# Reading an Antibody Interface on a RelE/ParE Toxin

The surface this antibody Fv covers has two parts: a helical face mixing hydrophobic and polar side chains, and a neighboring patch of strand and loop. It belongs to a RelE/ParE family toxin from a type II toxin-antitoxin system of the Rhizobium/Agrobacterium group.

Target: MANKVLFHPLADADLEAIYRFIAEDSPDRAIDFVRHIQAFCKTLPDMPLRGRSRSDLGEGVRTLVLERRVVVAYRFMSDEILILRIFYAGQNIDRDKFPKL

Starting Fv: VH: QVQLQESGPGLVKPSQTLSLTCSFSGFFLIFFNGSMGWIRQPSGKGLEWLAHIDSDDDKYYNPSLKSRLTISKDTSKNQVSLKITSVTAADTAVYFCAHAGSYDAALHYWGQGTLVTVSS VL: DIQMTQSTSSLSASVGDRVTITCRASQSIDGELNWYQQKPGKAVKLLIYYADDLDSGVPSRFSGSGSGTDYTLTISSLQQEDFATYFCQQNYDTASTFGQGTKLEIK

Structure prediction before any mutation:
Amino acid sequence: MANKVLFHPLADADLEAIYRFIAEDSPDRAIDFVRHIQAFCKTLPDMPLRGRSRSDLGEGVRTLVLERRVVVAYRFMSDEILILRIFYAGQNIDRDKFPKL
Amino acid sequence: QVQLQESGPGLVKPSQTLSLTCSFSGFFLIFFNGSMGWIRQPSGKGLEWLAHIDSDDDKYYNPSLKSRLTISKDTSKNQVSLKITSVTAADTAVYFCAHAGSYDAALHYWGQGTLVTVSS
Amino acid sequence: DIQMTQSTSSLSASVGDRVTITCRASQSIDGELNWYQQKPGKAVKLLIYYADDLDSGVPSRFSGSGSGTDYTLTISSLQQEDFATYFCQQNYDTASTFGQGTKLEIK
Repeated sequence: MANKVLFHPLADADLEAIYRFIAEDSPDRAIDFVRHIQAFCKTLPDMPLRGRSRSDLGEGVRTLVLERRVVVAYRFMSDEILILRIFYAGQNIDRDKFPKL
Repeated sequence: QVQLQESGPGLVKPSQTLSLTCSFSGFFLIFFNGSMGWIRQPSGKGLEWLAHIDSDDDKYYNPSLKSRLTISKDTSKNQVSLKITSVTAADTAVYFCAHAGSYDAALHYWGQGTLVTVSS
Repeated sequence: DIQMTQSTSSLSASVGDRVTITCRASQSIDGELNWYQQKPGKAVKLLIYYADDLDSGVPSRFSGSGSGTDYTLTISSLQQEDFATYFCQQNYDTASTFGQGTKLEIK
């Protein structure tokens, strides 16, 4: 059984920002791309430890790269997947961008 | 832009069923990453949570009103609906729809609200 | 149900003042407390979630604190646009409830 994947408000806002950026050119491509990111996140319970460990960003934090331009940062702890942030197009990834957990 | 738009009948007679619809566009067309909920506010009074529905189609109701409430979603129309049966003057309020995140359940996005008056 | 009490229904203050609004829960809610701002004729706006986390775009003069049953919203230097009604909300229980509201008025 797959565990439920939760999205932090910051990750929801990241998805919205990615949508808006792409939708300036093509709303259809924006929808498809955001759906792809979300579907990718929903696969994490199958192999929750596959992301690179990033304890420097917080306890249990891991990152995965999607399509060379998206970094999904998530926490796996106590059998729960929490999507913390979704970084796009080379944004700097540092601790001050992460919520208190 | 995130847009949540309530629509309702404006005026409803006592004992009838009040039907409300929340329509969304933009980013919310793609996903419920959390839930959509209904909150009401009688004139000059506070906020009362009524119901919410999450992305897994699980439904939650205010216990004091549960027997009168039905929440549903229609993904083909990008709408969430609320029905309130057997209305009285106590159901006169501004009705808001709002979106809550999956993790914090806080209401990060609100519609502007629609007034419903229950009157003979 | 978990009852949320805002003991002050109306509070008068001047621009530049430090303002504190309080909210008490009928039982411990483990920091699952949100603050909202409402102005007449405007959509409700989330300010604070999880007791002390600022929502995106909320000015840093707003802050939240508290634990257990007692929570506060603080505005460090009141601005003209901050005169509004403020509501707390608990999300600890699935039957979410709001406080009665505290109206912040010009002194």

Every structure and binding change here is computed, with nothing measured. Numbering runs sequentially along each chain, and binder residues are marked VH or VL.

Initially, CDR-H1 lies on the helical face, while CDR-H3 covers target Leu6 through Pro9 and Leu82. Each candidate is made from the parent, the best design so far, and compared with it.

## 1. VH Ser102→Arg and Tyr103→Ser

In CDR-H3, VH Ser102 touches target Leu6 and hydrogen-bonds to the Phe7 backbone, while VH Tyr103 rests against target Leu6, His8 and Leu82. Does a candidate with arginine and serine in their places bind less well than the parent?

Yes, far less well, by prediction. The model cannot place it reliably on the target. Losing the aromatic ring may matter, but the two effects cannot be separated here.

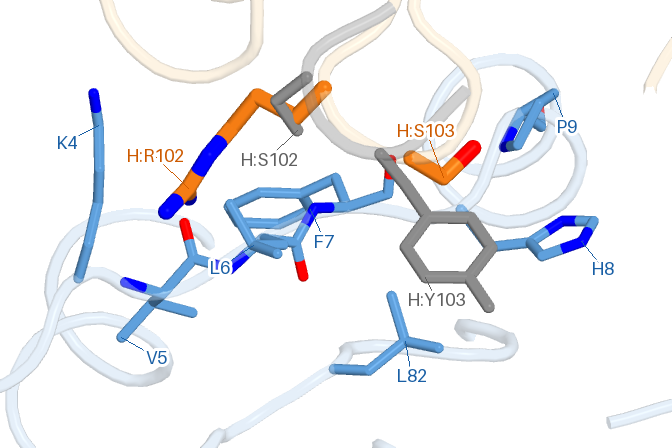
VH Ser102→Arg and Tyr103→Ser, overlaid on the parent's pose near target Leu6, Phe7, His8 and Leu82, with old side chains gray, new ones orange and target residues blue. Each close-up shows one of several predicted models, with close polar atoms joined by dashes; a bond that most other predictions lack is treated as absent in the text.

## 2. VH Asn33→Gln

VH Asn33, in CDR-H1, hydrogen-bonds to target Asp12 and Gln38. Does glutamine give better affinity?

No, predicted affinity is about equal, and the parent stays. The longer amide keeps the bond to target Gln38 and touches Phe7, perhaps offsetting the lost bond to Asp12.

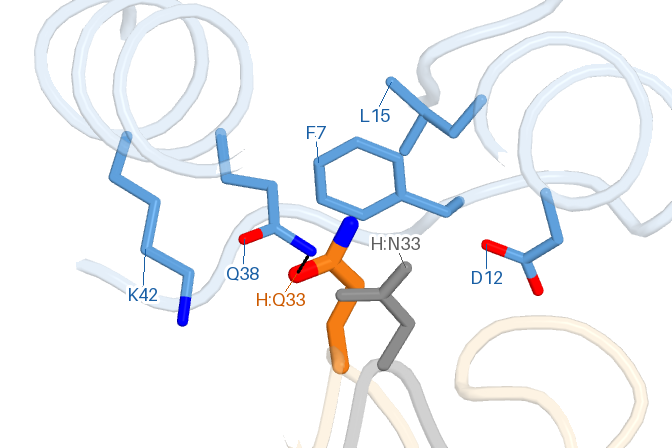
VH Asn33→Gln beside target Phe7, Asp12 and Gln38.

## 3. VH Phe28→Pro and His108→Arg

VH Phe28, in CDR-H1, has no lasting target contact, and VH His108, in CDR-H3, touches target Pro9. Is binding better with proline and arginine, respectively, or not?

Better, the model predicts, and both substitutions are carried forward. VH Pro28 meets target Tyr19, and VH Arg108 still touches target Pro9. VH Phe31 gains contact with target Ile31 and a backbone hydrogen bond to Gln38. Proline may favorably shape the loop, though neither substitution can take sole credit.

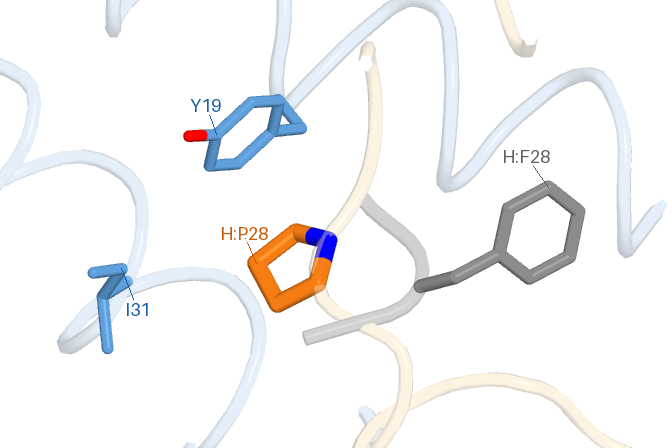
VH Phe28→Pro beside target Tyr19 and Ile31.

## 4. VH Met36→Ser

VH Met36, at the end of CDR-H1, does not consistently touch the target. Would the Fv bind better or worse with serine there?

Better, as computed, so this becomes the parent. Serine also stays clear of the target, and VH Phe31 loses its packing against target Gln38. The contacts do not explain the gain.

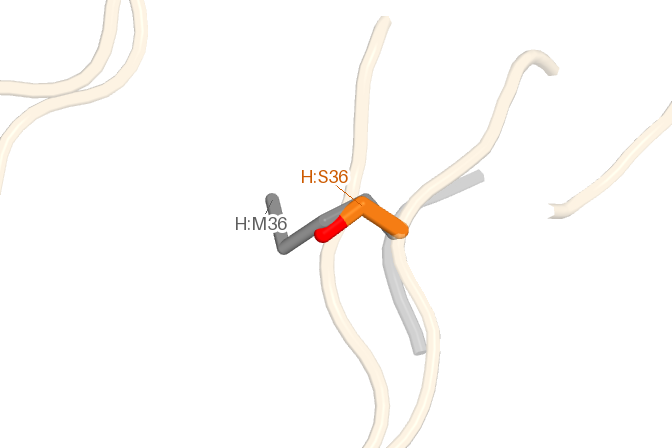
VH Met36→Ser, with no target residue near enough to draw.

## 5. VH Pro28→Ser and Phe31→Leu

VH Pro28 rests on target Tyr19. VH Phe31 lies against target Ile31, Val34 and Arg35, its backbone bonded to Gln38. Do serine at 28 and leucine at 31 leave affinity intact?

No, predicted affinity drops sharply. VH Ser28 only grazes target Ile31, although VH Leu31 keeps its predecessor's contacts and adds target Tyr19. VH Phe27 loses target Leu15 and Val34, and VH Val2 loses target Glu16. The loop may sit less well without proline's rigidity, but this pair alone cannot establish that.

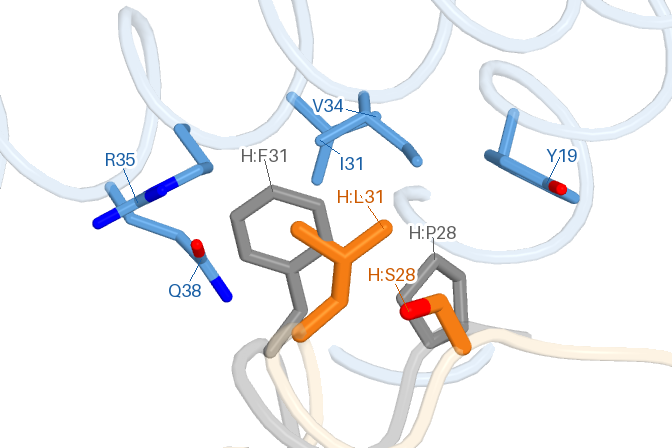
VH Pro28→Ser and Phe31→Leu beside target Tyr19, Ile31, Val34 and Arg35.

## 6. VH Tyr109→Arg

VH Tyr109, in CDR-H3, hydrogen-bonds to target Glu16. Does the arginine candidate bind less well than the parent?

No, it is expected to bind about as well, and tyrosine stays. Arginine forms a salt bridge with target Glu16, but the cost of stripping water from the charges may cancel the benefit.

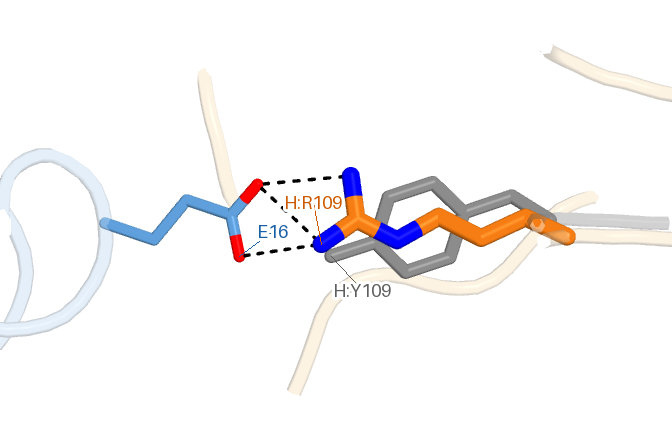
VH Tyr109→Arg beside target Glu16.

## 7. VH Tyr103→Arg

In this parent, VH Tyr103 contacts target His8, Pro9 and Leu82. Does arginine give better affinity?

No, modelled affinity is much poorer. Arginine reaches target Leu6 and Leu82 but brings its positive charge near Arg75. Repulsion and the missing ring probably outweigh the renewed packing of VH Phe31 against target Gln38.

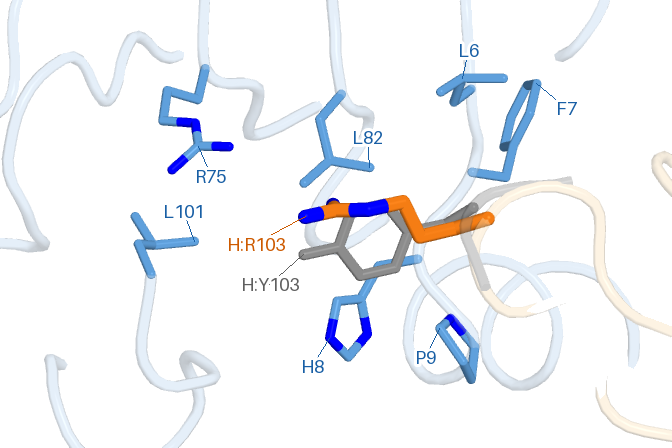
VH Tyr103→Arg among target Leu6, His8, Pro9, Arg75 and Leu82.

## 8. VH Gly101→His

VH Gly101, in CDR-H3, just brushes target Asp12. Is binding better with histidine, or not?

It is predicted to be far worse. Histidine contacts target Pro9 and hydrogen-bonds to Asp12, the VH Gly26 backbone bonds to target Arg20, and VH Phe31 reaches target Tyr19. However, VH Val2 and Tyr109 both lose target Glu16, and VH Phe27 loses target Val34. The added bulk seems to shift the Fv, making new contacts at the expense of existing ones.

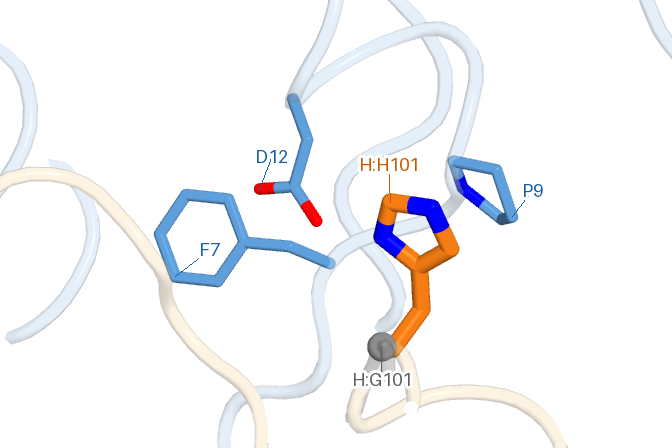
VH Gly101→His beside target Phe7, Pro9 and Asp12.

## 9. VH Gly26→Met

VH Gly26, in CDR-H1, scarcely reaches target Tyr19. With methionine in its place, would the Fv bind more tightly or less?

Less tightly, according to the prediction. Methionine makes the same faint contact, while VH Val2 loses target Glu16 and VH Phe27 loses target Val34. Glycine may allow a backbone shape that methionine resists.

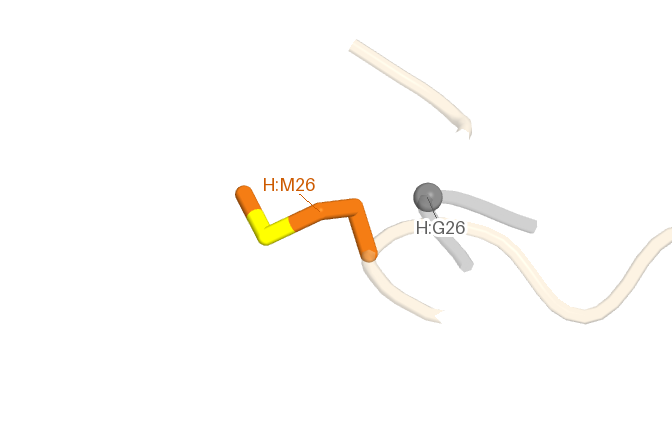
VH Gly26→Met, with no target residue close enough to show.

## 10. VH Phe31→Leu

VH Phe31 still covers target Ile31, Val34 and Arg35, with a backbone bond to Gln38. Does leucine alone leave affinity intact?

Predicted affinity actually increases, making this the new parent. Leucine retains those contacts and adds target Tyr19. VH Pro28 gains target Ile31, VH Ile30 gains target Arg35, and VH Tyr103 trades target Pro9 for Leu6. The branched side chain seems to fit the helical face better, even though VH Val2 and Phe27 again lose target Glu16 and Val34.

Candidate 5 differs from this one only by VH Pro28→Ser, which points to that substitution as the source of its decline.

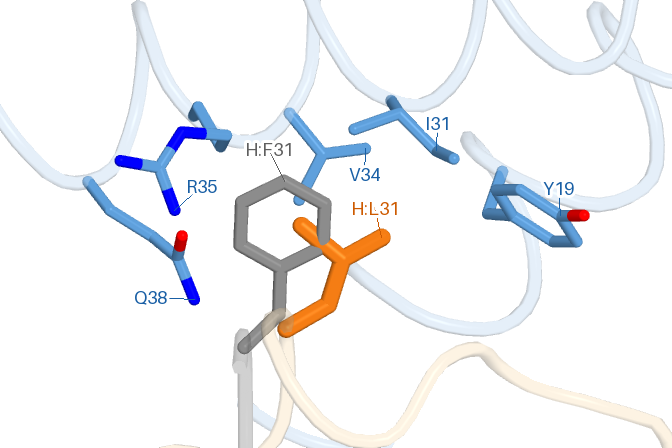
VH Phe31→Leu among target Tyr19, Ile31, Val34, Arg35 and Gln38.

## 11. VH Ile30→Trp

VH Ile30, in CDR-H1, leans on target Arg35. Does the tryptophan candidate bind less well than the parent?

Yes, much less well in the model. Tryptophan keeps target Arg35 and adds Ile31, so the contacts leave the loss unexplained. The large ring may be hard to accommodate.

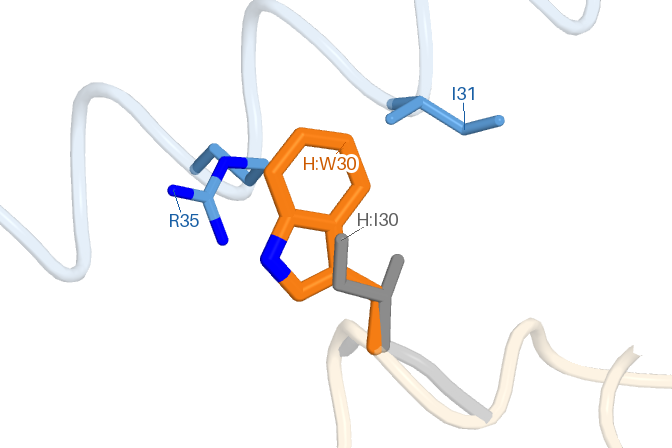
VH Ile30→Trp beside target Ile31 and Arg35.

## 12. VH Tyr103→Trp

VH Tyr103 now sits against target Leu6, His8 and Leu82. Does tryptophan give better affinity?

No, computed affinity is roughly equal, so the parent stays. Tryptophan holds all three contacts and adds target Pro9, suggesting that either aromatic ring covers this largely hydrophobic patch adequately.

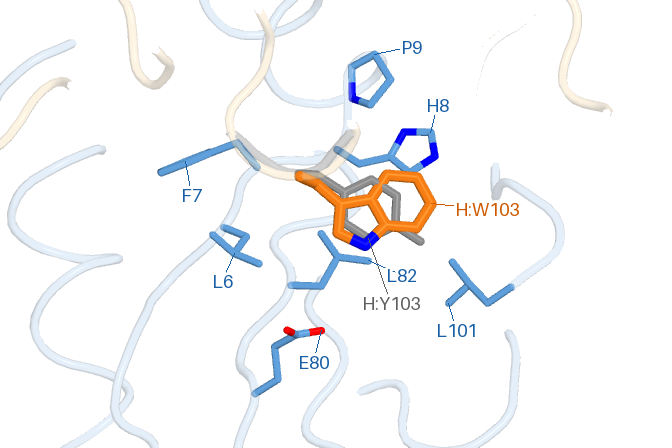
VH Tyr103→Trp among target Leu6, His8, Pro9 and Leu82.

## 13. VH Ile30→Pro

Return to VH Ile30 and its contact with target Arg35. Is binding better with proline, or not?

Predicted binding is far worse. Proline makes no stable contact, and VH Leu31 loses target Tyr19, Ile31 and Val34. VH Phe27 and Phe32 reach target Val34 instead, the latter also touching Arg35. Proline's constrained backbone probably reshapes the loop and displaces the leucine.

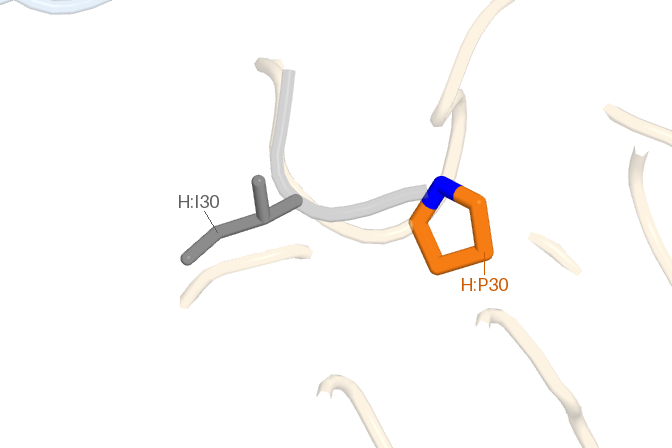
VH Ile30→Pro, with the parent overlaid on the new pose and no target residue near enough to draw.

## 14. VH Leu31→Ile and Ser102→Arg

VH Leu31 touches target Tyr19, Ile31, Val34 and Arg35, and VH Ser102 bonds to the backbone of target Phe7. Would binding be better or worse with isoleucine and arginine, respectively?

Much worse, the model predicts. The isoleucine loses target Tyr19, the arginine merely skims target Leu6, and VH Asn33 loses target Phe7, Asp12 and Gln38. VH Ser102→Arg also appears in candidate 1, which makes it suspect, but neither candidate isolates it.

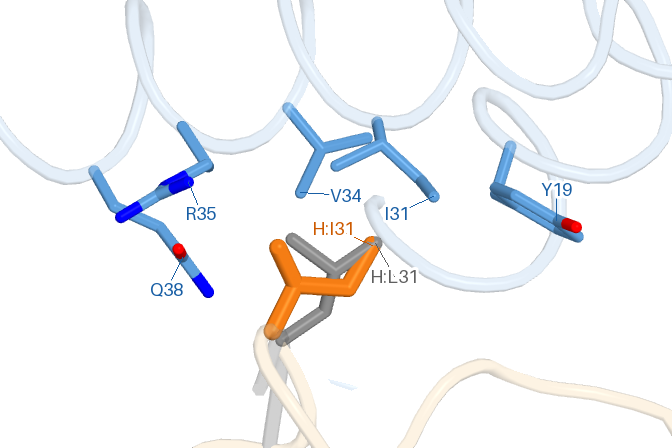
VH Leu31→Ile among target Tyr19, Ile31, Val34, Arg35 and Gln38.

## 15. VH Leu31→Trp

VH Leu31 spans the helical face from target Tyr19 to Arg35 and bonds through its backbone to Gln38. Does tryptophan leave affinity intact?

No, predicted affinity falls steeply. Tryptophan retains only target Ile31 and Arg35, and the backbone bond disappears. VH Ile30 loses target Arg35, while VH Tyr103 exchanges target Leu6 for Pro9. The double ring is probably too large to settle where leucine does.

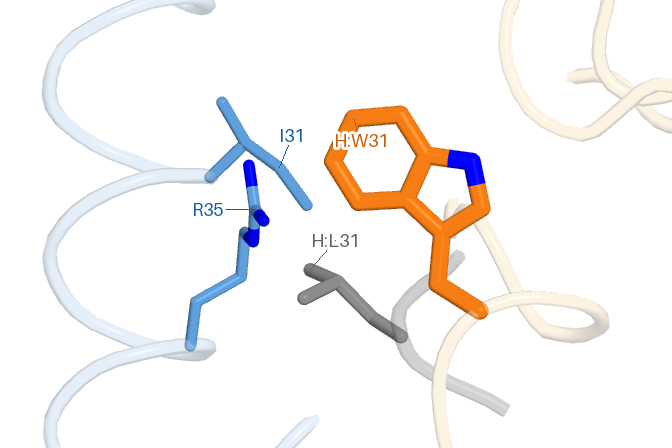
VH Leu31→Trp near target Ile31 and Arg35, with the parent overlaid on the new pose.

## What does this target want?

The best design is candidate 10, carrying VH Phe28→Pro, Phe31→Leu, Met36→Ser and His108→Arg. It is predicted to bind far better than the starting Fv, with a confidently modelled interface.

Final Fv: VH: QVQLQESGPGLVKPSQTLSLTCSFSGFPLILFNGSSGWIRQPSGKGLEWLAHIDSDDDKYYNPSLKSRLTISKDTSKNQVSLKITSVTAADTAVYFCAHAGSYDAALRYWGQGTLVTVSS VL: DIQMTQSTSSLSASVGDRVTITCRASQSIDGELNWYQQKPGKAVKLLIYYADDLDSGVPSRFSGSGSGTDYTLTISSLQQEDFATYFCQQNYDTASTFGQGTKLEIK

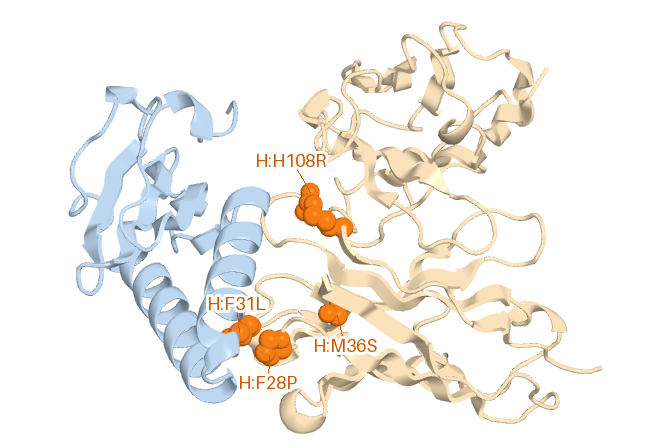
The final complex, with the target pale blue, the binder pale orange and side chains that differ from the start as orange spheres.

On the helical face, the predictions favor closely fitted hydrophobic side chains. VH Phe27 covers target Leu15, Glu16 and Tyr19, followed by proline at VH 28, isoleucine at 30 and leucine at 31. Either amide serves at VH 33, bonding to target Gln38. Serine is favored over methionine at VH 36 for reasons the contacts do not reveal.

On the strand and loop patch, they favor an aromatic ring at VH 103, with VH Ser102 bonding to the target backbone and VH Arg108 and VL Tyr49 resting on target Pro9. Tyrosine or arginine at VH 109 can partner target Glu16.

The predictions discourage arginine at VH 103 near target Arg75, tryptophan at VH 30 or 31, proline at VH 30, serine at VH 28, and bulky replacements for VH Gly26 and Gly101. On this surface, an added contact does not by itself mean better predicted binding.